The target was a DUF1876 domain-containing protein from Amycolatopsis.

Target sequence: MTQQTRNWQFDVTMDHEPRRTRAQIVLRAPEGYEFSGVGLAHRSGPARVSGYLALGRAMSDLTEELLEAAMIELEVEADRVWSS

Starting antibody Fv, with heavy (H:) and light (L:) chains each numbered sequentially: VH: EVQLQQSGPELVQPGASVKISCKTSGYNYDILRYHWVKQSHGKSLEWIGGINNLNGLASYKQSFKDKATLTVDKSSSTAYMELNSLTSEDSAVYYCATDNLEYWGQGTLVTVSA VL: DILLTQSPAILSVSPGERVSFSCRASQSVSDYLHWFQQRINGSPRLLIEYAAYPASGIPSRFSGSGSGTDFTLTINSVESEDIADYYCQQSKSTPLTFGSGTKLEIK

All the structures and binding outcomes described here came from computation, not measurement.

## Step 1: H:Leu32 and H:Asn55

With H:Leu32 mutated to Met and H:Asn55 to Leu, the antibody was predicted to bind more loosely than the starting design, which remained the current lead. In CDR-H1, H:Leu32 had rested against the target's Gln24 and Ser36 (target residues carry no prefix). In CDR-H2, H:Asn55 had hydrogen-bonded to the backbone of Glu34. Leucine's side chain cannot make that bond, a plausible cost, but the variant could not be placed reliably on the target and either mutation could have been responsible.

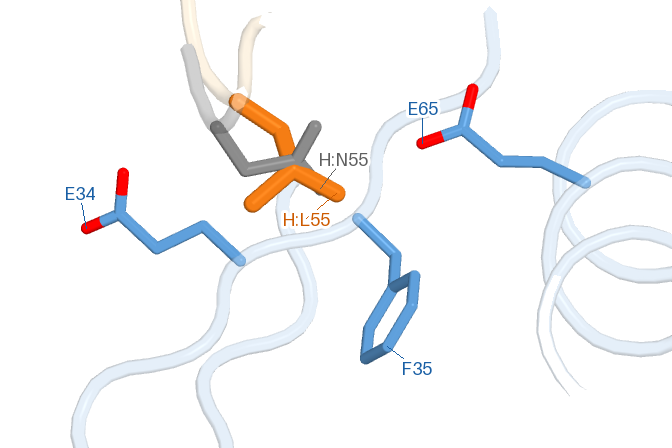
H:Asn55 to Leu near target Glu34, Phe35 and Glu65, with the old side chain gray, the new one orange and target residues blue. Only one of the repeated predictions is pictured each time, with dashes for its possible hydrogen bonds; the text goes by what most predictions agree on, which may be fewer bonds.

## Step 2: H:Asp30

When H:Asp30 was changed to Gly, predicted binding stayed put, as did the lead. This CDR-H1 aspartate had only grazed Arg22 and Gln24, and glycine made no lasting contact. Despite the nearby arginine, the negative charge apparently contributed little.

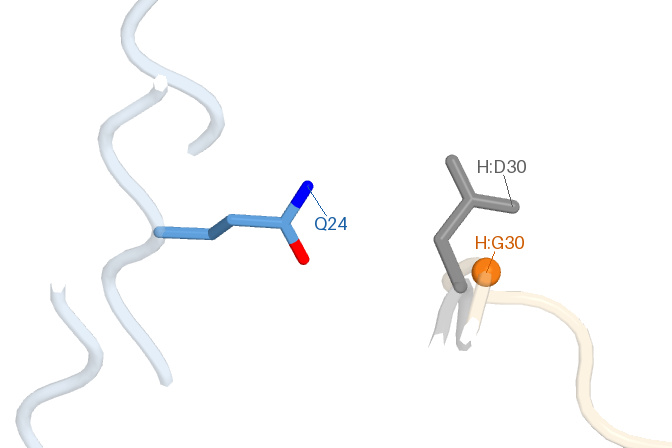
H:Asp30 to Gly, shown with target Gln24.

## Step 3: L:Tyr53

The L:Tyr53 to Val variant matched the current lead in modelled binding and was not kept. Valine leaned on His42 as the CDR-L2 tyrosine had, and neighboring L:Pro54 now joined in. A smaller nonpolar group seemed enough to cover this histidine.

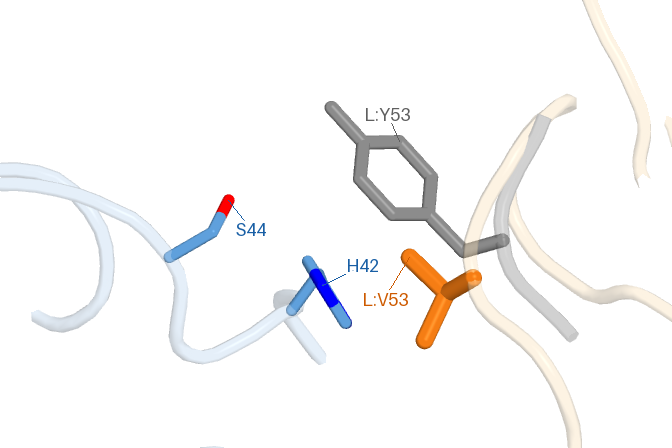
L:Tyr53 to Val beside target His42 and Ser44.

## Step 4: H:Glu102 and L:Asp31

Mutating H:Glu102 to Ile and L:Asp31 to Arg yielded a much looser predicted binder, and both were dropped. Each acid had formed a salt bridge, H:Glu102 from CDR-H3 to Arg20 and L:Asp31 from CDR-L1 to Arg57. The variant had no dependable bound structure, but the chemistry suggested an explanation: isoleucine removed one arginine's partner, while the other was offered a like charge. Their separate costs remained unknown.

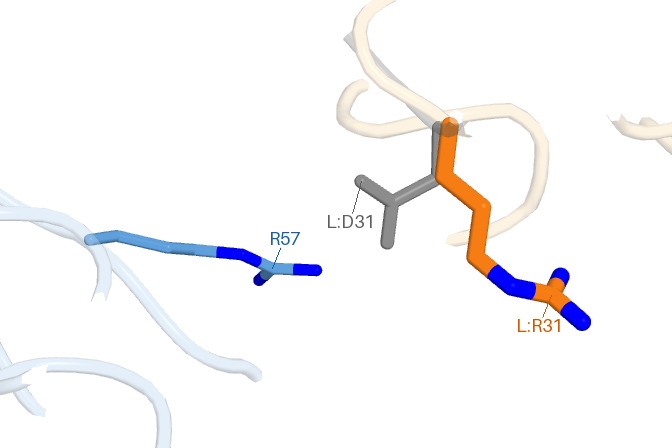
L:Asp31 to Arg near target Arg57, with the variant laid onto the earlier design's pose.

## Step 5: H:Arg33 and L:Tyr53

Once H:Arg33 became Gln and L:Tyr53 became Lys, the antibody was expected to bind far more weakly, so the lead stood. H:Arg33 had reached from CDR-H1 to form salt bridges with Asp61 and Glu65 on the target's helix, plus a hydrogen bond to the Ser36 backbone. Glutamine is shorter and uncharged, so it cannot balance those acids.

The variant's position on the target was uncertain. Since L:Tyr53 had tolerated valine, the lost arginine was the likelier culprit, although a lysine beside His42 could also have hurt.

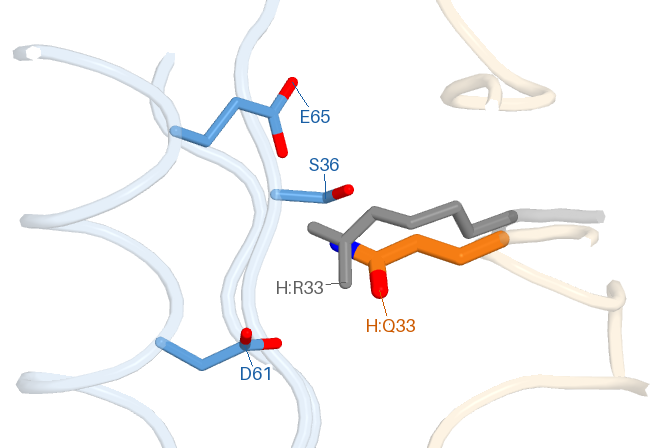
H:Arg33 to Gln among target Ser36, Asp61 and Glu65.

## Step 6: H:Asn100 and L:Ala55

With H:Asn100 changed to Gln and L:Ala55 to Leu, predicted binding went up, and this variant became the current lead. In CDR-H3, glutamine sat against Leu40 just as asparagine had. In CDR-L2, leucine brushed Arg19, a loop residue with which alanine had made no stable contact. These small differences did not clearly explain the gain or show which mutation supplied it.

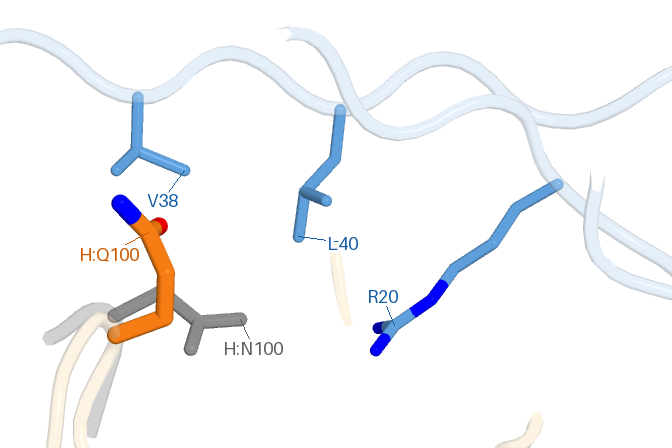
H:Asn100 to Gln near target Arg20, Val38 and Leu40.

## Step 7: H:Ser59

The H:Ser59 to Gln variant was on a par with the current lead in computed binding and was set aside. Both side chains lay against Glu68 from CDR-H2. The longer amide found no new hydrogen bond, which may be why its reach brought no benefit.

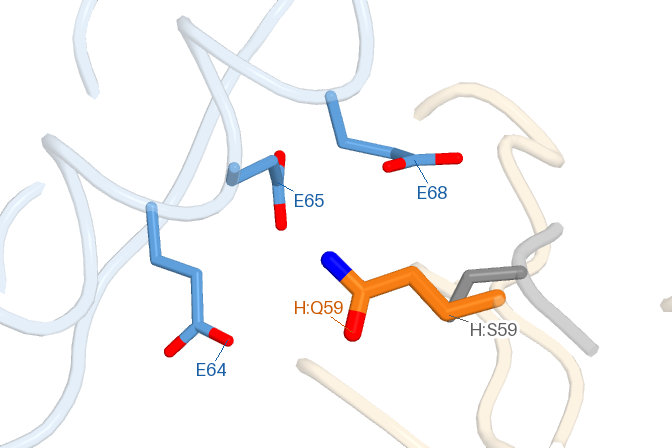
H:Ser59 to Gln alongside target Glu64, Glu65 and Glu68.

## Step 8: H:Leu32 and H:Gln100

Changing H:Leu32 to Tyr and H:Gln100 back to Asn gave a tighter predicted binder, which took over as the lead. Leucine had been touching Gln24, Ser36 and Val38. Tyrosine lay across Ser36, Gly37 and Val38, hydrogen-bonded to the Ser36 backbone, and reached Asp61 with both packing and a hydrogen bond. Nearby, H:Asn55 gained a hydrogen bond to Glu65, and H:Leu57 settled against that same glutamate.

Glycine leaves a strand's surface open, so a flat ring with a polar group plausibly suited this patch. H:Asn100 simply kept the Leu40 contact, making tyrosine the likelier contributor, though it was not tested alone.

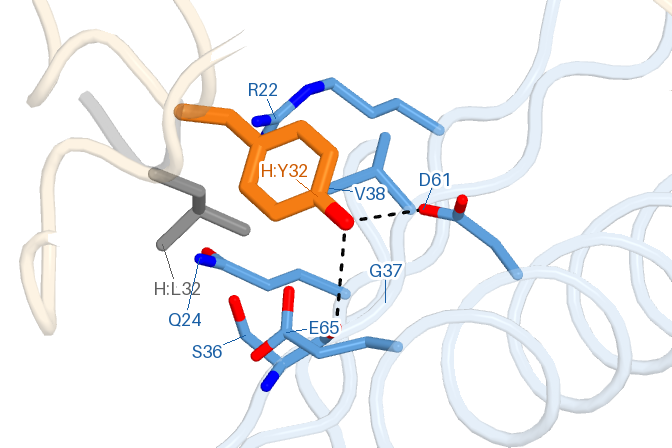
H:Leu32 to Tyr with target Arg22, Gln24, Ser36, Gly37, Val38, Asp61 and Glu65.

## Step 9: L:Thr94

After L:Thr94 was mutated to Arg, the antibody was predicted to bind about as before, and the lead was unchanged. In the lead, this CDR-L3 threonine only just reached Glu64. Arginine lay against it and formed a salt bridge, while L:Tyr53 picked up a hydrogen bond to Ser44. The new charge pair may have done little more than repay the cost of shedding water and immobilizing a long side chain.

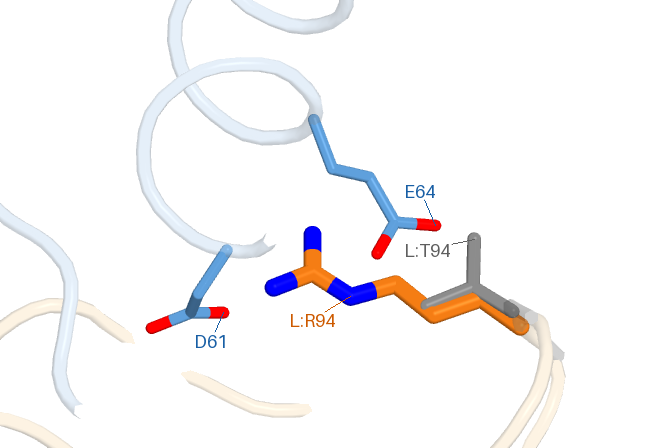
L:Thr94 to Arg near target Asp61 and Glu64.

## Step 10: H:Asn55 and L:Ser56

With H:Asn55 changed to Lys and L:Ser56 to Asp, modelled binding fell sharply, and neither was retained. H:Asn55 had hydrogen-bonded to Glu65 and the Glu34 backbone, and had engaged the target's Tyr33 through packing and a backbone hydrogen bond. Lysine merely rested on Glu34. In CDR-L2, aspartate turned a faint contact with Arg19 into a salt bridge.

The lost asparagine network was the more probable cause, echoing step 1, though both tests included a second mutation. Even among acidic residues, a positive charge seemed a poor substitute for a short, well-placed amide.

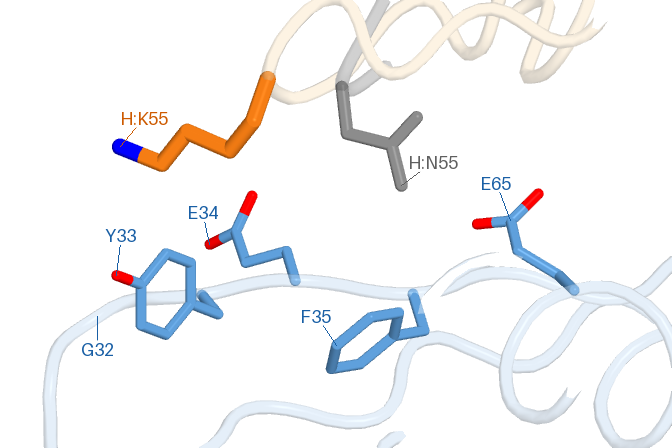
H:Asn55 to Lys near target Gly32, Tyr33, Glu34, Phe35 and Glu65.

## Step 11: L:Tyr53 and L:Pro54

The variant combining L:Tyr53 to Gln with L:Pro54 to Trp fell far short of the current lead in predicted binding and was discarded. Tyrosine had covered His42, while proline had skimmed Arg19 and His42. No trustworthy complex emerged for the variant. Glutamine may have covered the histidine poorly, or replacing rigid proline with bulky tryptophan may have distorted CDR-L2.

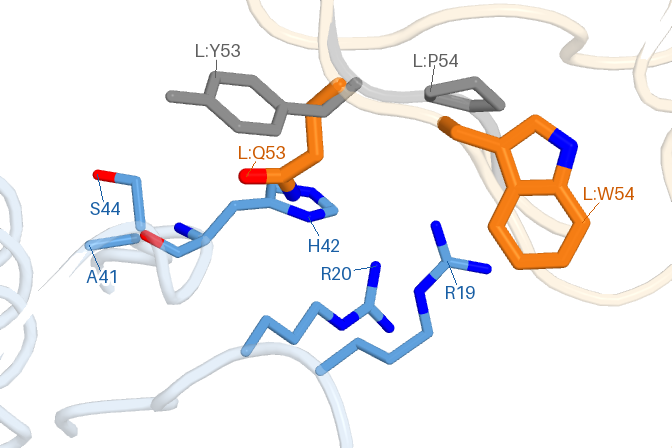
L:Tyr53 to Gln and L:Pro54 to Trp, laid onto the earlier design's pose, with target Arg19, Arg20, Ala41, His42 and Ser44.

## Step 12: L:Leu55

L:Leu55 to Ile produced a looser predicted binder, so leucine stayed. Leucine had made glancing contact with Arg19, and isoleucine did the same with Arg19 and Arg20. These contacts did not account for the drop. Isoleucine branches closer to the backbone and may have fitted the antibody's own loop less well.

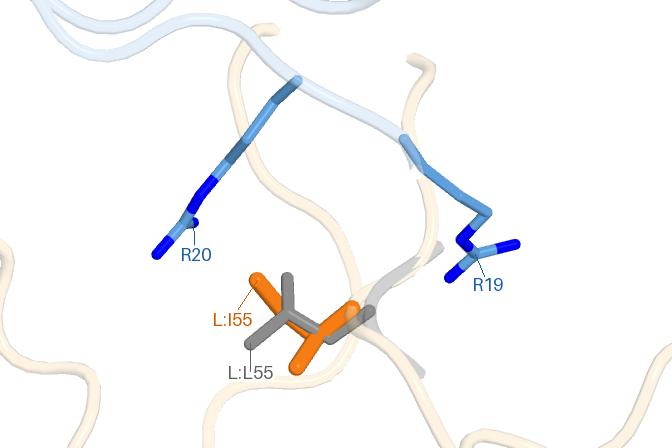
L:Leu55 to Ile beside target Arg19 and Arg20.

## Step 13: L:Ser56

With L:Ser56 mutated to Arg, the antibody was expected to bind much as it had, and the lead carried on. Both residues made only marginal contact with Arg19. At this edge of the interface, the two positive side chains probably had room to avoid each other.

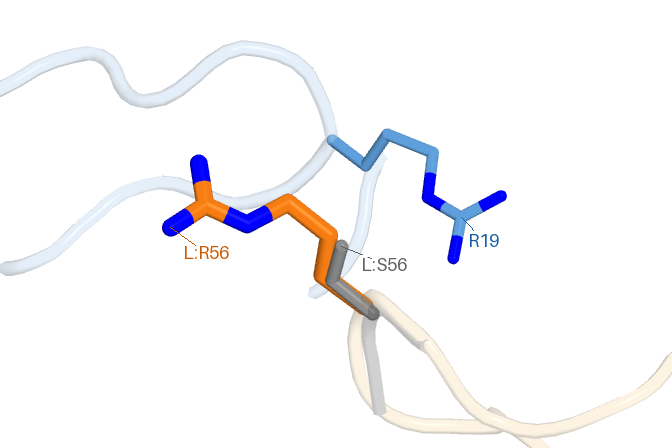
L:Ser56 to Arg near target Arg19.

## Step 14: H:Tyr32

When H:Tyr32 was changed to His, computed binding rose, making this the current lead. Histidine kept the packing across Ser36, Gly37 and Val38 and the hydrogen bond to the Ser36 backbone. It gave up tyrosine's contacts with Asp61 but formed another hydrogen bond to Ser36. Because this mutation came alone, the gain could be assigned to it. A compact ring with polar nitrogens appeared to fit the strand better, and reaching Asp61 from here seemed unnecessary.

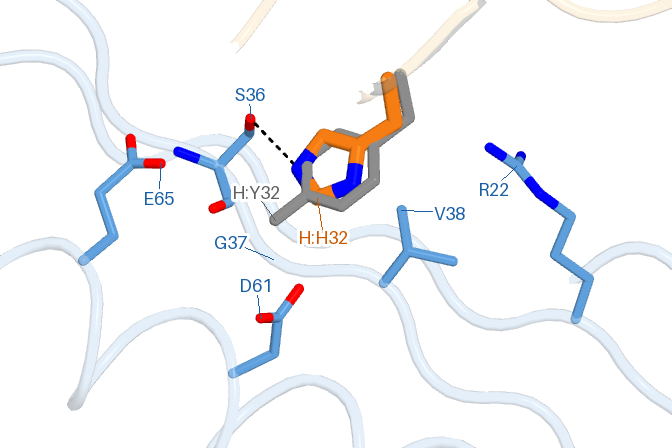
H:Tyr32 to His with target Arg22, Ser36, Gly37, Val38, Asp61 and Glu65.

## Step 15: H:Asn53 and H:Ser59

The variant with H:Asn53 to Pro and H:Ser59 to Gln ran level with the current lead in predicted binding and was not adopted. Neither residue at H:53 in CDR-H2 held a contact with the target, and glutamine again took serine's place against Glu68. Elsewhere, H:His32 traded its bond to the Ser36 backbone for one to Asp61, and the framework residue H:Lys65 lost its salt bridge with Glu75. These shifts were apparently minor or offsetting.

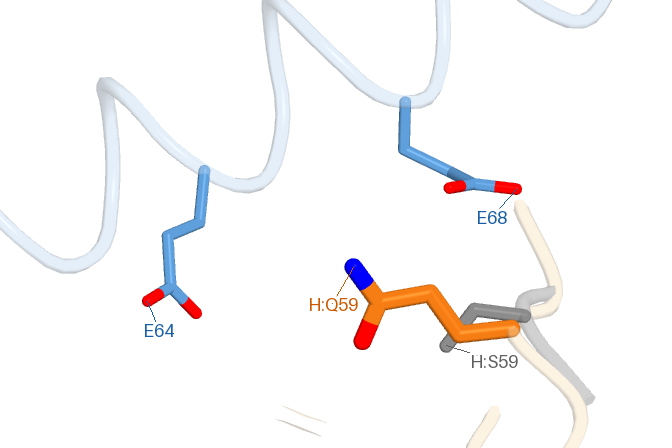
H:Ser59 to Gln beside target Glu64 and Glu68.

## Step 16: H:His32 and H:Ser59

Returning H:His32 to Tyr while changing H:Ser59 to Gln yielded a weaker predicted binder, and the lead held. Tyrosine regained Asp61 but lacked histidine's extra hydrogen bond to Ser36. H:Tyr29 also lost its packing on Asp15 and its hydrogen bond to Glu17. Glutamine still lay against Glu68 and had been neutral before, so the result pointed again to a preference for histidine at H:32.

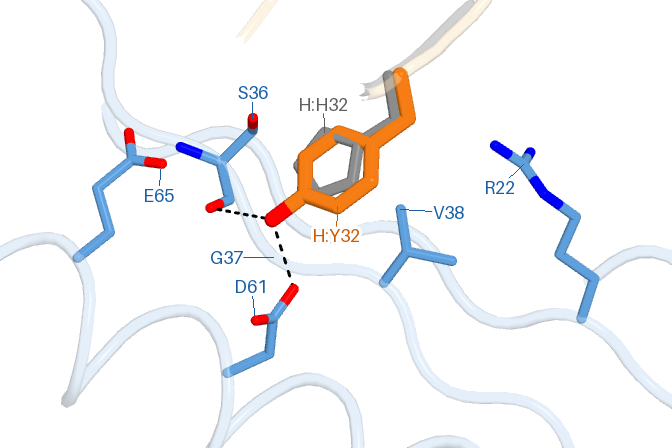
H:His32 to Tyr with target Arg22, Ser36, Gly37, Val38, Asp61 and Glu65.

## The final design

The best design was the lead from step 14: VH: EVQLQQSGPELVQPGASVKISCKTSGYNYDIHRYHWVKQSHGKSLEWIGGINNLNGLASYKQSFKDKATLTVDKSSSTAYMELNSLTSEDSAVYYCATDNLEYWGQGTLVTVSA VL: DILLTQSPAILSVSPGERVSFSCRASQSVSDYLHWFQQRINGSPRLLIEYAAYPLSGIPSRFSGSGSGTDFTLTINSVESEDIADYYCQQSKSTPLTFGSGTKLEIK

It differed from the start only by H:Leu32 to His and L:Ala55 to Leu, yet was predicted to bind far better, with a confidently modelled interface.

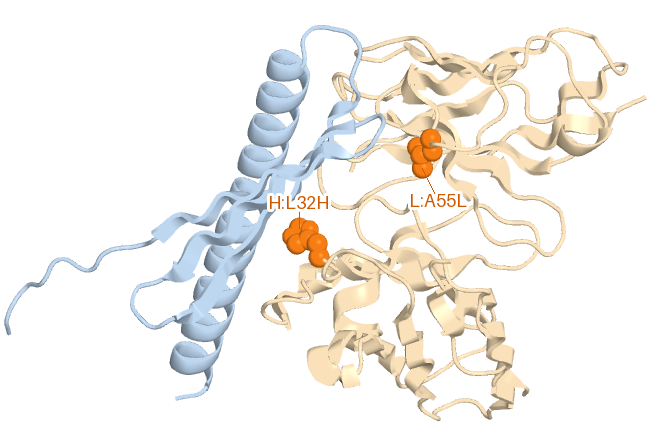
The whole final complex, with the target pale blue, the antibody pale orange and the side chains that differ from the start as orange spheres.

## What this target wants

The predictions favored a small polar ring at H:32, ideally histidine, lying over Ser36 to Val38. They also favored keeping H:Arg33 against Asp61 and Glu65, the H:Asn55 amide between Glu34 and Glu65, and the acids H:Glu102 and L:Asp31 opposite Arg20 and Arg57, although these were only altered in paired mutations. His42 accepted tyrosine or valine at L:53, and leucine beat isoleucine at L:55.

Several unmutated residues completed the modelled interface, including H:Tyr29 on Asp15 and Arg22, H:Asn52 bonding to Ser36 and Glu65, nonpolar H:Leu57 on Ala69 and Ile72, and L:Glu49 pairing with Arg20.

The predictions argued against removing the established charge pairs, replacing H:Asn55 with a nonpolar or long charged side chain, or pairing a polar L:53 with a bulky L:54. Extra length or positive charge at H:59, L:56 and L:94 brought no predicted gain, even when it added a salt bridge.